# Side-chain requirements for a nanobody against a DinB family protein

The site on this target, a DinB family protein from the Terrabacteria group, poses a mixed chemical problem. A loop bearing tryptophans and threonines runs into a helix that displays tyrosines, glutamine, arginine and histidine. A binder has to cover broad aromatic surfaces while finding partners for the polar groups between them.

Target sequence: MSDAACERKIALLRASWTYFDEVASRVSAELRKGPRGGGRDRDKIVRHANGAEIQEFAKKVGINTPHDAWRRPEDLRAHREAYCAAIREYNSRGAWARTWTVQYVIRHSAYHMLDHAWEMEDRDLSDGS

Starting nanobody (VHH) sequence: QVQLVESGGGLVQPGGSLRLSCAASGFSISSIDVFQLGWFRQAPGQGLEAVAAILPDDGSTYYADSVKGRFTISRDNSKNTLYLQMNSLRAEDTAVYYCAANTETRPNSDDPWDYWGQGTLVTVSS

This is the structural model for those sequences.
Amino acid sequence: MSDAACERKIALLRASWTYFDEVASRVSAELRKGPRGGGRDRDKIVRHANGAEIQEFAKKVGINTPHDAWRRPEDLRAHREAYCAAIREYNSRGAWARTWTVQYVIRHSAYHMLDHAWEMEDRDLSDGS
Amino acid sequence: QVQLVESGGGLVQPGGSLRLSCAASGFSISSIDVFQLGWFRQAPGQGLEAVAAILPDDGSTYYADSVKGRFTISRDNSKNTLYLQMNSLRAEDTAVYYCAANTETRPNSDDPWDYWGQGTLVTVSS
């Protein structure tokens, strides 16, 4: 894809990180359970969402971040900058991210962050639910 | 029921050409649910290699470096068929070729390619 299209999609991925982090900062630590008692609390969702990006998605573009980097805000920020840089580099070469296209890497990363941000927001107990 | 069926493989001399076809049934390759369509190959004793992909939404294409300028991915929506035109074939292009679809109806972080054909053999030999 063109460099301009790549930058637009990266901007959307960055927006998904901003929204995810904002939701995580304001929801209750405990979240509403489903009718059968299923569901995860905030900290497990945060671990899963950042963990999948670090251990699965970013590795496809050659980024090897320590699995626990999400626990440290500066390390997570550095990871996200390295990930964006790798996406740009792969796009500029027309390279495959293993068996993924660069477009799918960005799309799936953003979707995954949004999906889990909504999971937390919908189950938030801060508003007296 | 979703199916992908490849055809067009066979024996060809180096420098020759083949066109592979992948007939889809059970879904439309032009559906909004289809994010990407692709060709993969596996040579004897080798791992699976991504060869080409097309994204229906904007027509973007991807190619392996080893096939750029020789292979062309295309589709005919009216025939519900994906194609791989293979020109200037080389011995190293010998492989089983698979078509695949990423429909995103069942997103999975392990493998985005959720439907696969059975494969068609291409042999490039003098």

Every structure and every verdict on binding here comes from prediction, not measurement. Residues are numbered sequentially along each chain, without an antibody numbering scheme.

In the starting model, binder A50, A53, Y62 and W113 gather around target W96, while binder F35 and P112 meet target Y104. Each mutant is built on and compared with the baseline, the best design up to that point.

1. Grafting N108Y onto the starting design improves its predicted grip on the target. In CDR3, N108 has no stable partner, whereas the tyrosine lies against target Y111, and this added contact plausibly helps. Elsewhere, binder F40, L55 and Y62 gain packing with target W96, T101 and G94, respectively. N108Y is carried forward.

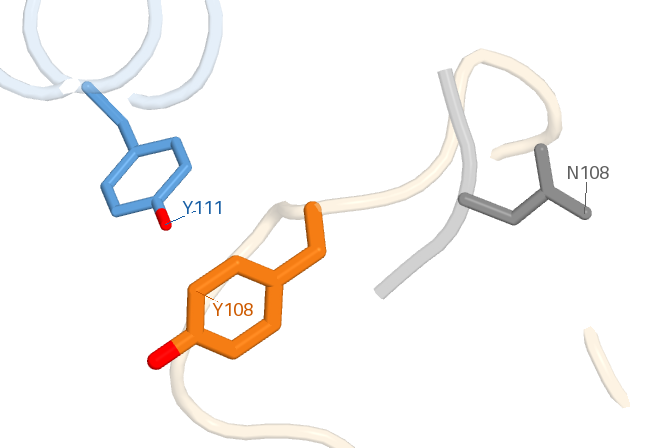
N108Y beside target Y111, with the old binder laid onto the new pose, the old side chain in gray, the new one in orange and the target residue in blue. Dashes in these pictures mark polar contacts in a single prediction; the text goes by what most predictions agree on, which may be fewer bonds.

2. With P112Y in place, the target is predicted to be engaged far worse than by the baseline. This CDR3 proline rests against target W100 and Y104, and the mutant cannot be placed reliably on the target. A compact ring that also restrains the backbone probably suits this spot better than a long aromatic side chain. P112 stays.

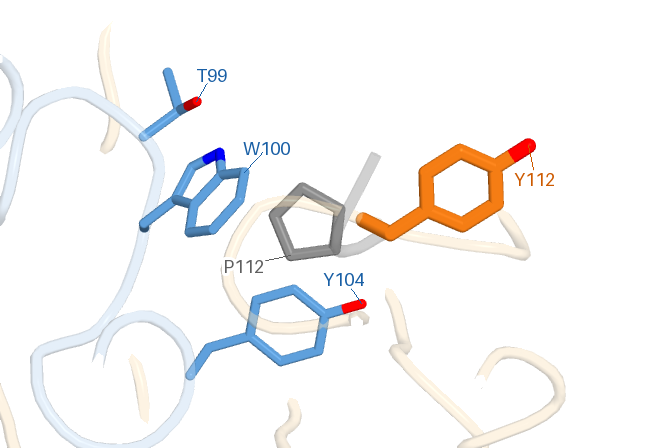
P112Y laid onto the earlier design's pose, with target T99, W100 and Y104.

3. Versus the baseline, P112L/W113Y is predicted to bind far worse. The original CDR3 pair spans the target loop and helix: P112 meets target W100 and Y104, while W113 lies against target W96 and hydrogen-bonds to the backbone of T99. No dependable complex emerges, and this mutant alone cannot apportion the loss. Neither mutation is kept.

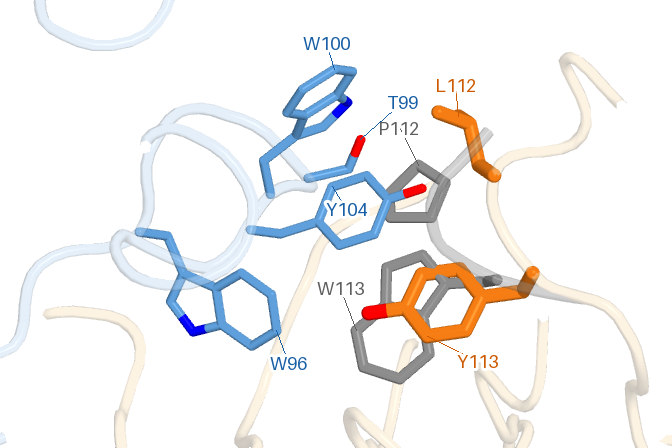
P112L/W113Y laid onto the earlier design's pose, with target W96, T99, W100 and Y104.

4. Carrying Y62W/S109H, the modelled complex appears far less stable than the baseline. In CDR2, Y62 covers target G94, A95, W96 and T101 through Q103, and hydrogen-bonds to Q103 and the V102 backbone. In CDR3, the S109 backbone bonds to target Y104 and H108. The mutant's binding geometry is uncertain, and either mutation could be responsible. Both are dropped.

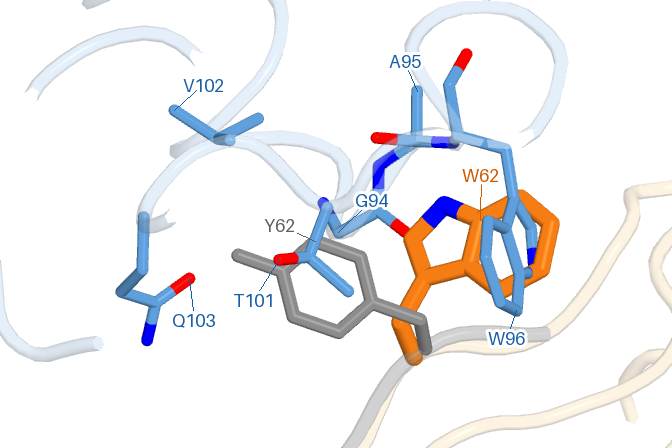
Y62W laid onto the earlier design's pose, with target G94, A95, W96, T101, V102 and Q103.

5. Introducing P107L/S109Y into the baseline's CDR3 loosens its predicted grip. P107 only grazes target Y104, and the leucine finds packing on target Y111. However, the backbone hydrogen bonds from S109 to target Y104 and H108 give way to faint contact, and the packing that binder F40, L55 and Y62 gained in mutant 1 disappears. These losses seem to outweigh the new contact, and the baseline stands.

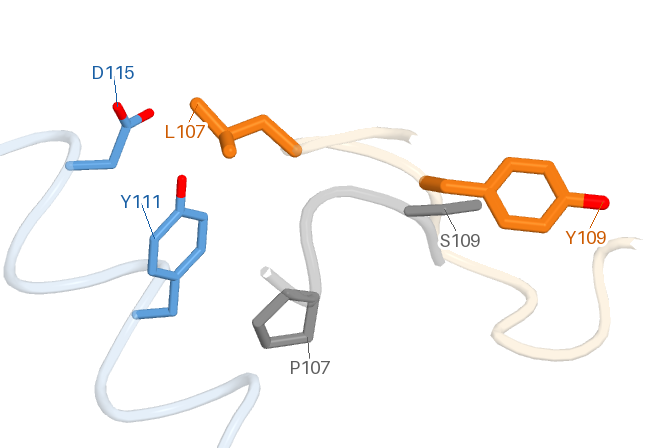
P107L/S109Y with target Y111 and D115, the old binder laid onto the new pose.

6. With Y62F in CDR2, modelled engagement of the target is worse than the baseline's. Phenylalanine still meets target W96, T101 and Q103, but loses the hydrogen bonds to Q103 and the V102 backbone, along with packing on G94, A95 and V102. Because the side chains differ only by a hydroxyl, that group probably both satisfies polar partners and seats the ring. Y62 is retained.

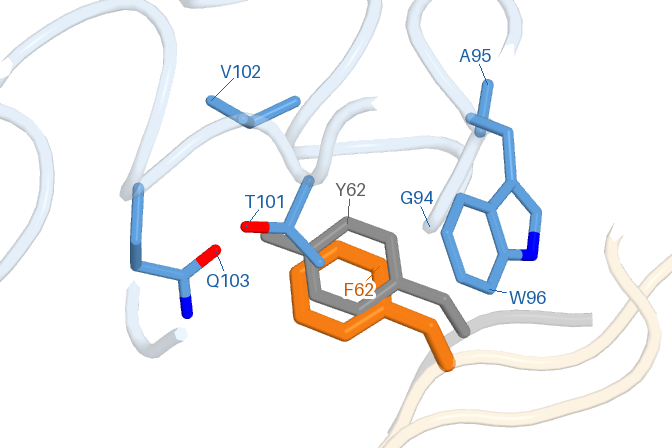
Y62F with target G94, A95, W96, T101, V102 and Q103.

7. Relative to the baseline, W113Y is expected to bind far worse. The CDR3 tryptophan packs against target W96 while bonding to the T99 backbone, and tyrosine yields no trustworthy arrangement. Its smaller ring and differently placed donor may be unable to do both jobs. This rejected mutation could by itself account for mutant 3, though that does not clear P112L.

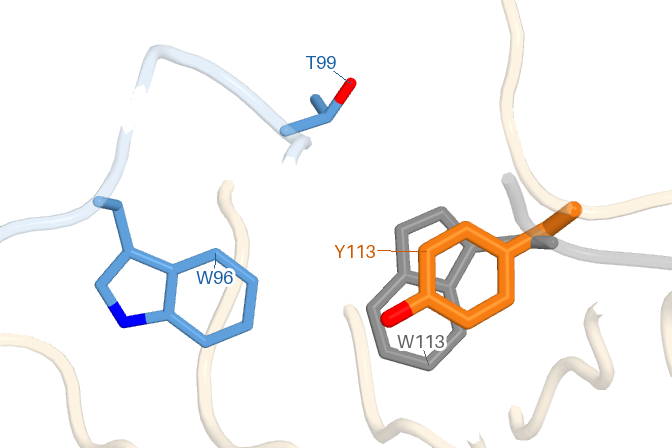
W113Y with target W96 and T99.

8. Carrying F35I/S109F, the computed complex appears much less stable than the baseline. F35 in CDR1 lies across target Q103, Y104 and R107, and S109 in CDR3 bonds through its backbone to target Y104 and H108. The mutant's position is unresolved. Branched isoleucine may be a poor substitute for a flat ring, but its effect cannot be separated from that of S109F. Neither is adopted.

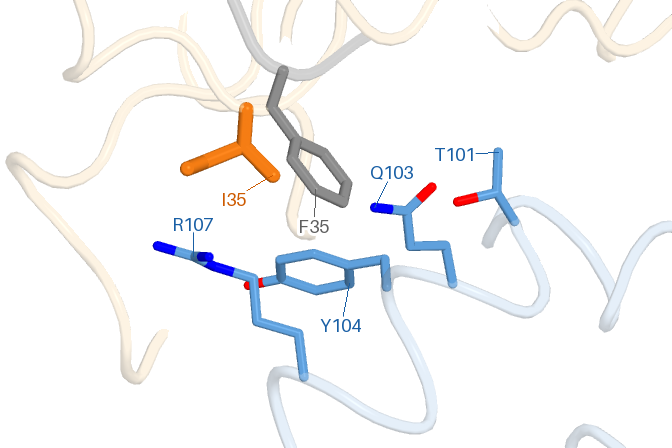
F35I with target T101, Q103, Y104 and R107.

9. Grafting L55H onto the baseline greatly loosens its predicted grip. The CDR2 leucine sits against target T101 and Q103, whereas the histidine mutant has no well-defined placement. Although both target residues are polar, they also offer carbon surfaces, which leucine probably covers better than a rigid, polar imidazole. L55 stays.

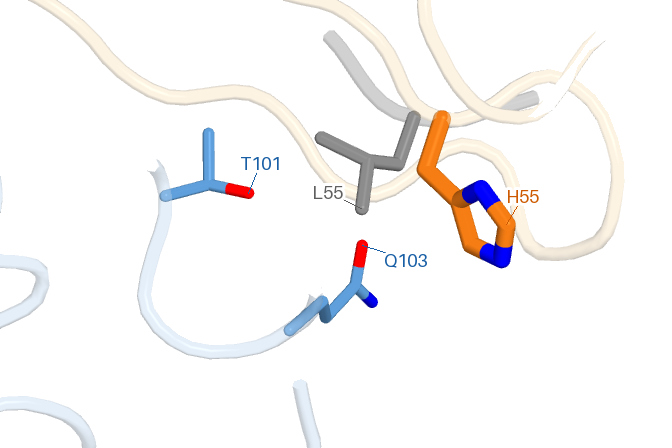
L55H with target T101 and Q103.

10. With F35M/P112F in place, predicted engagement falls far below the baseline's. F35 in CDR1 contacts target Q103, Y104 and R107, and P112 in CDR3 contacts target W100 and Y104, so both mutations alter the surroundings of the same target tyrosine. The resulting model is too uncertain to show which matters more, and both are discarded.

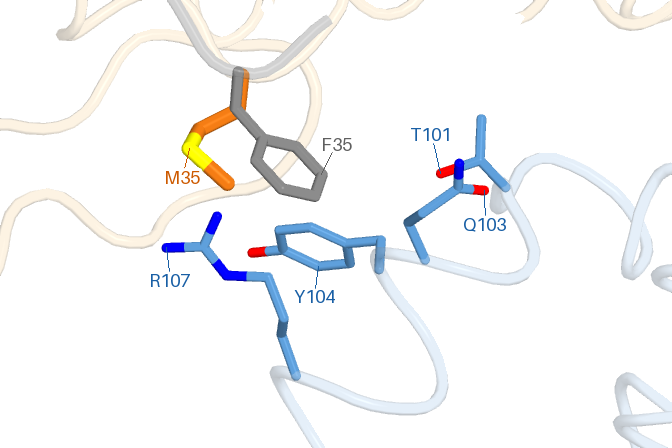
F35M laid onto the earlier design's pose, with target T101, Q103, Y104 and R107.

11. Versus the baseline, R106Q/P112Y is computed to bind far worse. Within CDR3, R106 has no lasting target contact, while P112 fits against target W100 and Y104. No reliable binding mode is found. P112Y alone causes a large loss in mutant 2, so this result says little about R106Q. The baseline is unchanged.

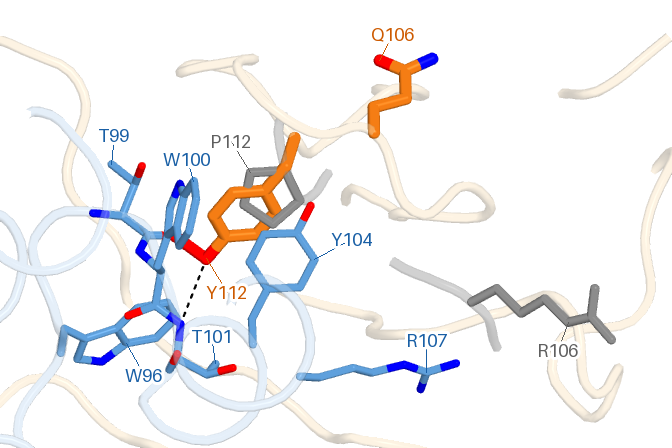
R106Q/P112Y with target W96, T99, W100, T101, Y104 and R107.

12. Carrying D57E/D111K, the modelled complex appears more stable than the baseline. In CDR2, D57 has no consistent partner, and the longer glutamate just reaches target K9. In CDR3, residue 111 brushes target Y104 both before and after. Target H108 gains a hydrogen bond with the backbone of binder Y108 and loses one with binder D110. Attraction to K9 or a resettled CDR3 could contribute, but neither mutation is tested alone. Both enter the baseline.

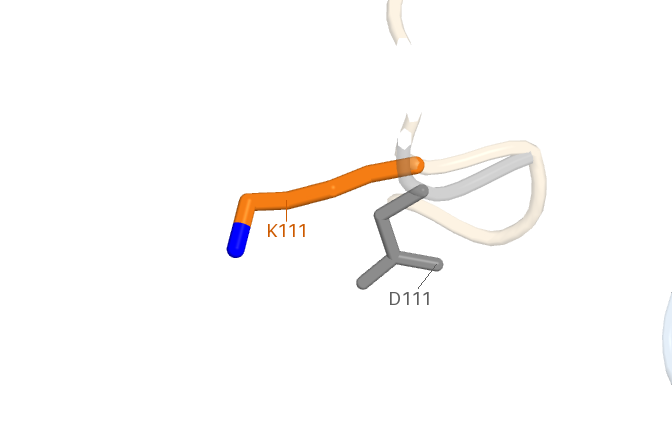
D111K, with no target residue close enough to be drawn.

13. Adding D58L to the baseline weakens its predicted hold on the target. The CDR2 aspartate lightly contacts target M1 and Q103. Leucine packs against Q103, and the backbone of binder P107 gains a hydrogen bond to target H108, but binder S60 loses its bond to the target M1 backbone. That loss, or the removal of negative charge near a basic site, may outweigh the gains. D58 stays.

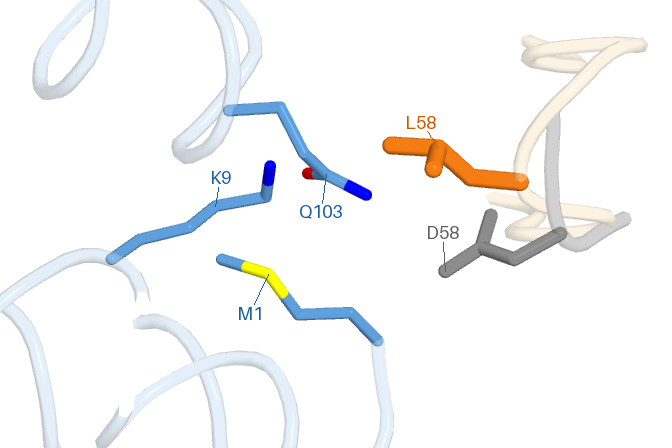
D58L with target M1, K9 and Q103.

14. With D110G in place, the target is predicted to be engaged better than by the baseline. Direct contact at this CDR3 position is marginal: aspartate skims target W100 and H108, and glycine skims Y104 and H108. The backbone hydrogen bond to target Y104 passes from binder S109 to K111, while binder K68 and Y108 lose backbone-mediated bonds with target R93 and H108, respectively. Glycine may let the loop relax, and it removes a charge that lies near target E56 in the starting model, but the contacts do not settle the cause. D110G is carried forward.

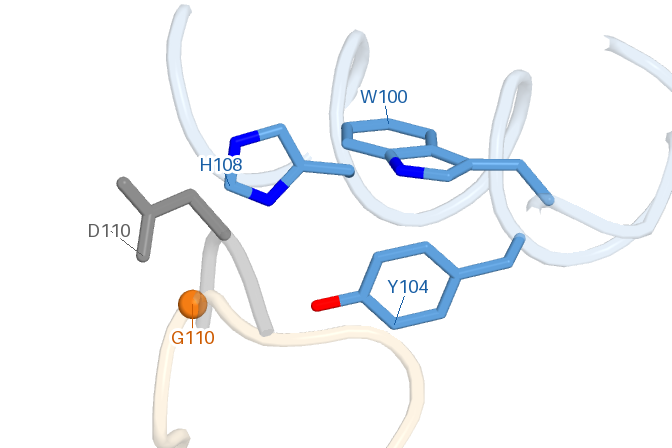
D110G with target W100, Y104 and H108.

15. Compared with the baseline, P112M is predicted to bind far worse. The CDR3 proline still rests on target W100 and Y104, and methionine leaves the complex without a credible geometry. A flexible hydrophobic chain thus fares poorly, as tyrosine does, suggesting that proline's shape or backbone restraint is what counts. P112 is retained.

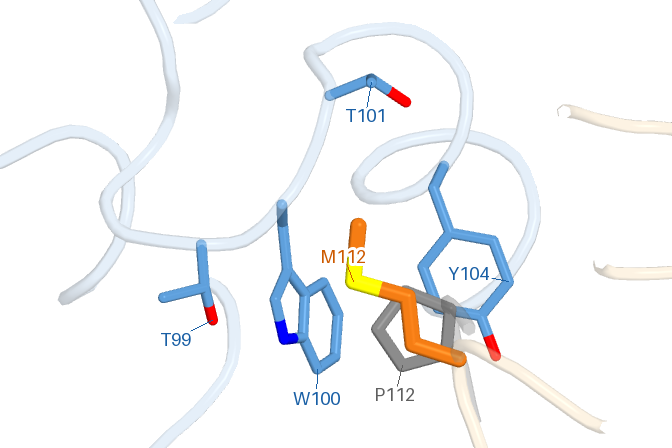
P112M with target T99, W100, T101 and Y104.

16. Carrying A53V, the computed complex appears far less stable than the baseline. The CDR2 alanine contacts target W96, and valine keeps that contact while also reaching T101. However, binder W113 comes away from target W96, and binder Y62 loses its hydrogen bond to the target V102 backbone. The extra methyl groups probably crowd a closely fitted cluster. A53 stays.

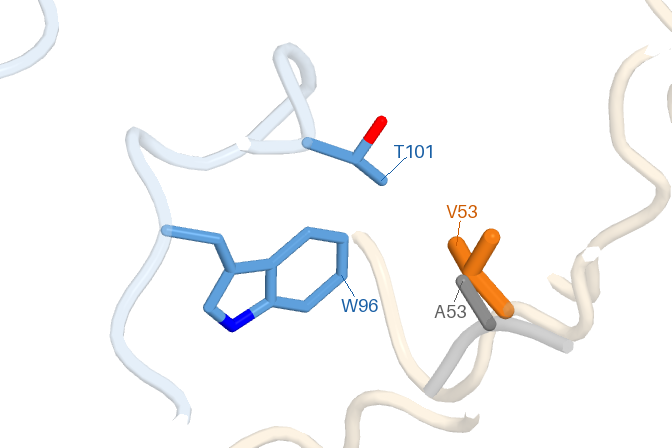
A53V with target W96 and T101.

17. Grafting the reversion Y108N onto the baseline leaves its predicted grip about the same. The CDR3 tyrosine hydrogen-bonds to target Y104 and H108 and lies against R107, H108 and Y111. Asparagine keeps only the Y111 packing, which it lacks in the starting design. The intervening mutations may position the loop so that either residue reaches Y111, making the advantage in mutant 1 dependent on context. The baseline keeps Y108.

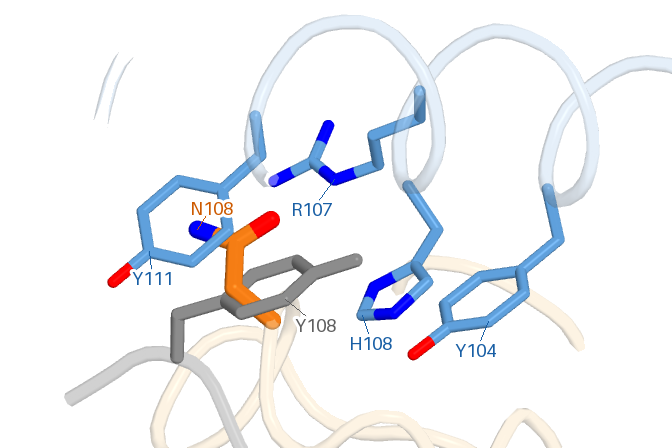
Y108N with target Y104, R107, H108 and Y111.

18. With F35D in CDR1, modelled engagement is far worse than the baseline's. Phenylalanine spreads over target Q103, Y104 and R107, and the aspartate mutant cannot be positioned with any certainty. A carboxylate could in principle pair with R107, but it apparently cannot replace the ring's broad nonpolar face. F35 is retained.

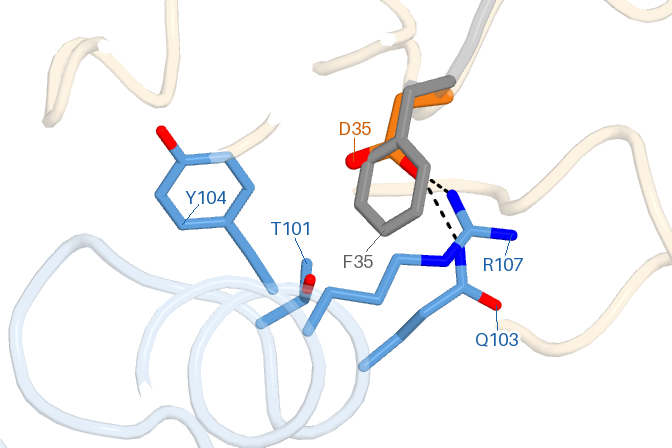
F35D with target T101, Q103, Y104 and R107.

The best design overall is the baseline established by mutant 14, which carries D57E/N108Y/D110G/D111K. It is predicted to bind far better than the start, and its interface is modelled with confidence.

Final sequence: QVQLVESGGGLVQPGGSLRLSCAASGFSISSIDVFQLGWFRQAPGQGLEAVAAILPEDGSTYYADSVKGRFTISRDNSKNTLYLQMNSLRAEDTAVYYCAANTETRPYSGKPWDYWGQGTLVTVSS

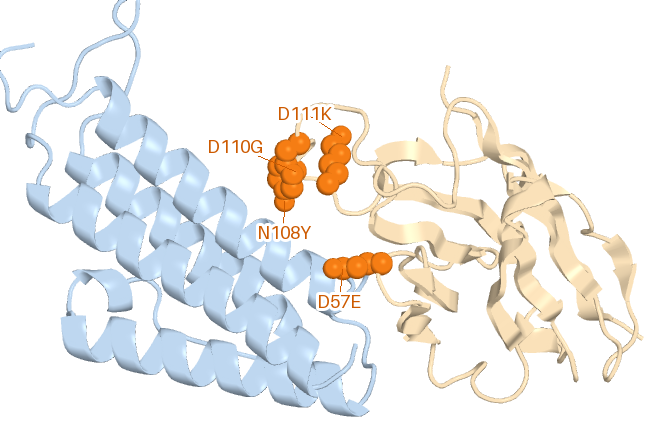
The whole final complex, with the target in pale blue, the binder in pale orange and the side chains that differ from the start as orange spheres.

Against this target, the predictions favor a close fit around the aromatic residues. Target W96 is best served by a small alanine at binder position 53, together with tyrosine at 62 and tryptophan at 113, which each combine ring packing with a hydrogen bond to the target backbone. Along target W100 to R107, the preferred binder residues are proline at 112, leucine at 55 and a flat, nonpolar phenylalanine at 35. Binder Q36, F40, A50 and S60 add supporting contacts, although no mutant tests them.

The predictions allow more freedom around this core. They favor glycine over aspartate at binder position 110, and E57 with K111 as a pair, while position 108 accepts tyrosine or asparagine in the final setting. Binder E57 and E104 form salt bridges with target K9 and R107 in the final model, but their individual worth is untested. The changes to avoid, by these predictions, are added bulk at binder positions 53 and 112, polar or charged replacements at 35 and 55, a smaller ring at 113, loss of the hydroxyl at 62, and new hydrophobic contacts that come at the expense of existing hydrogen bonds.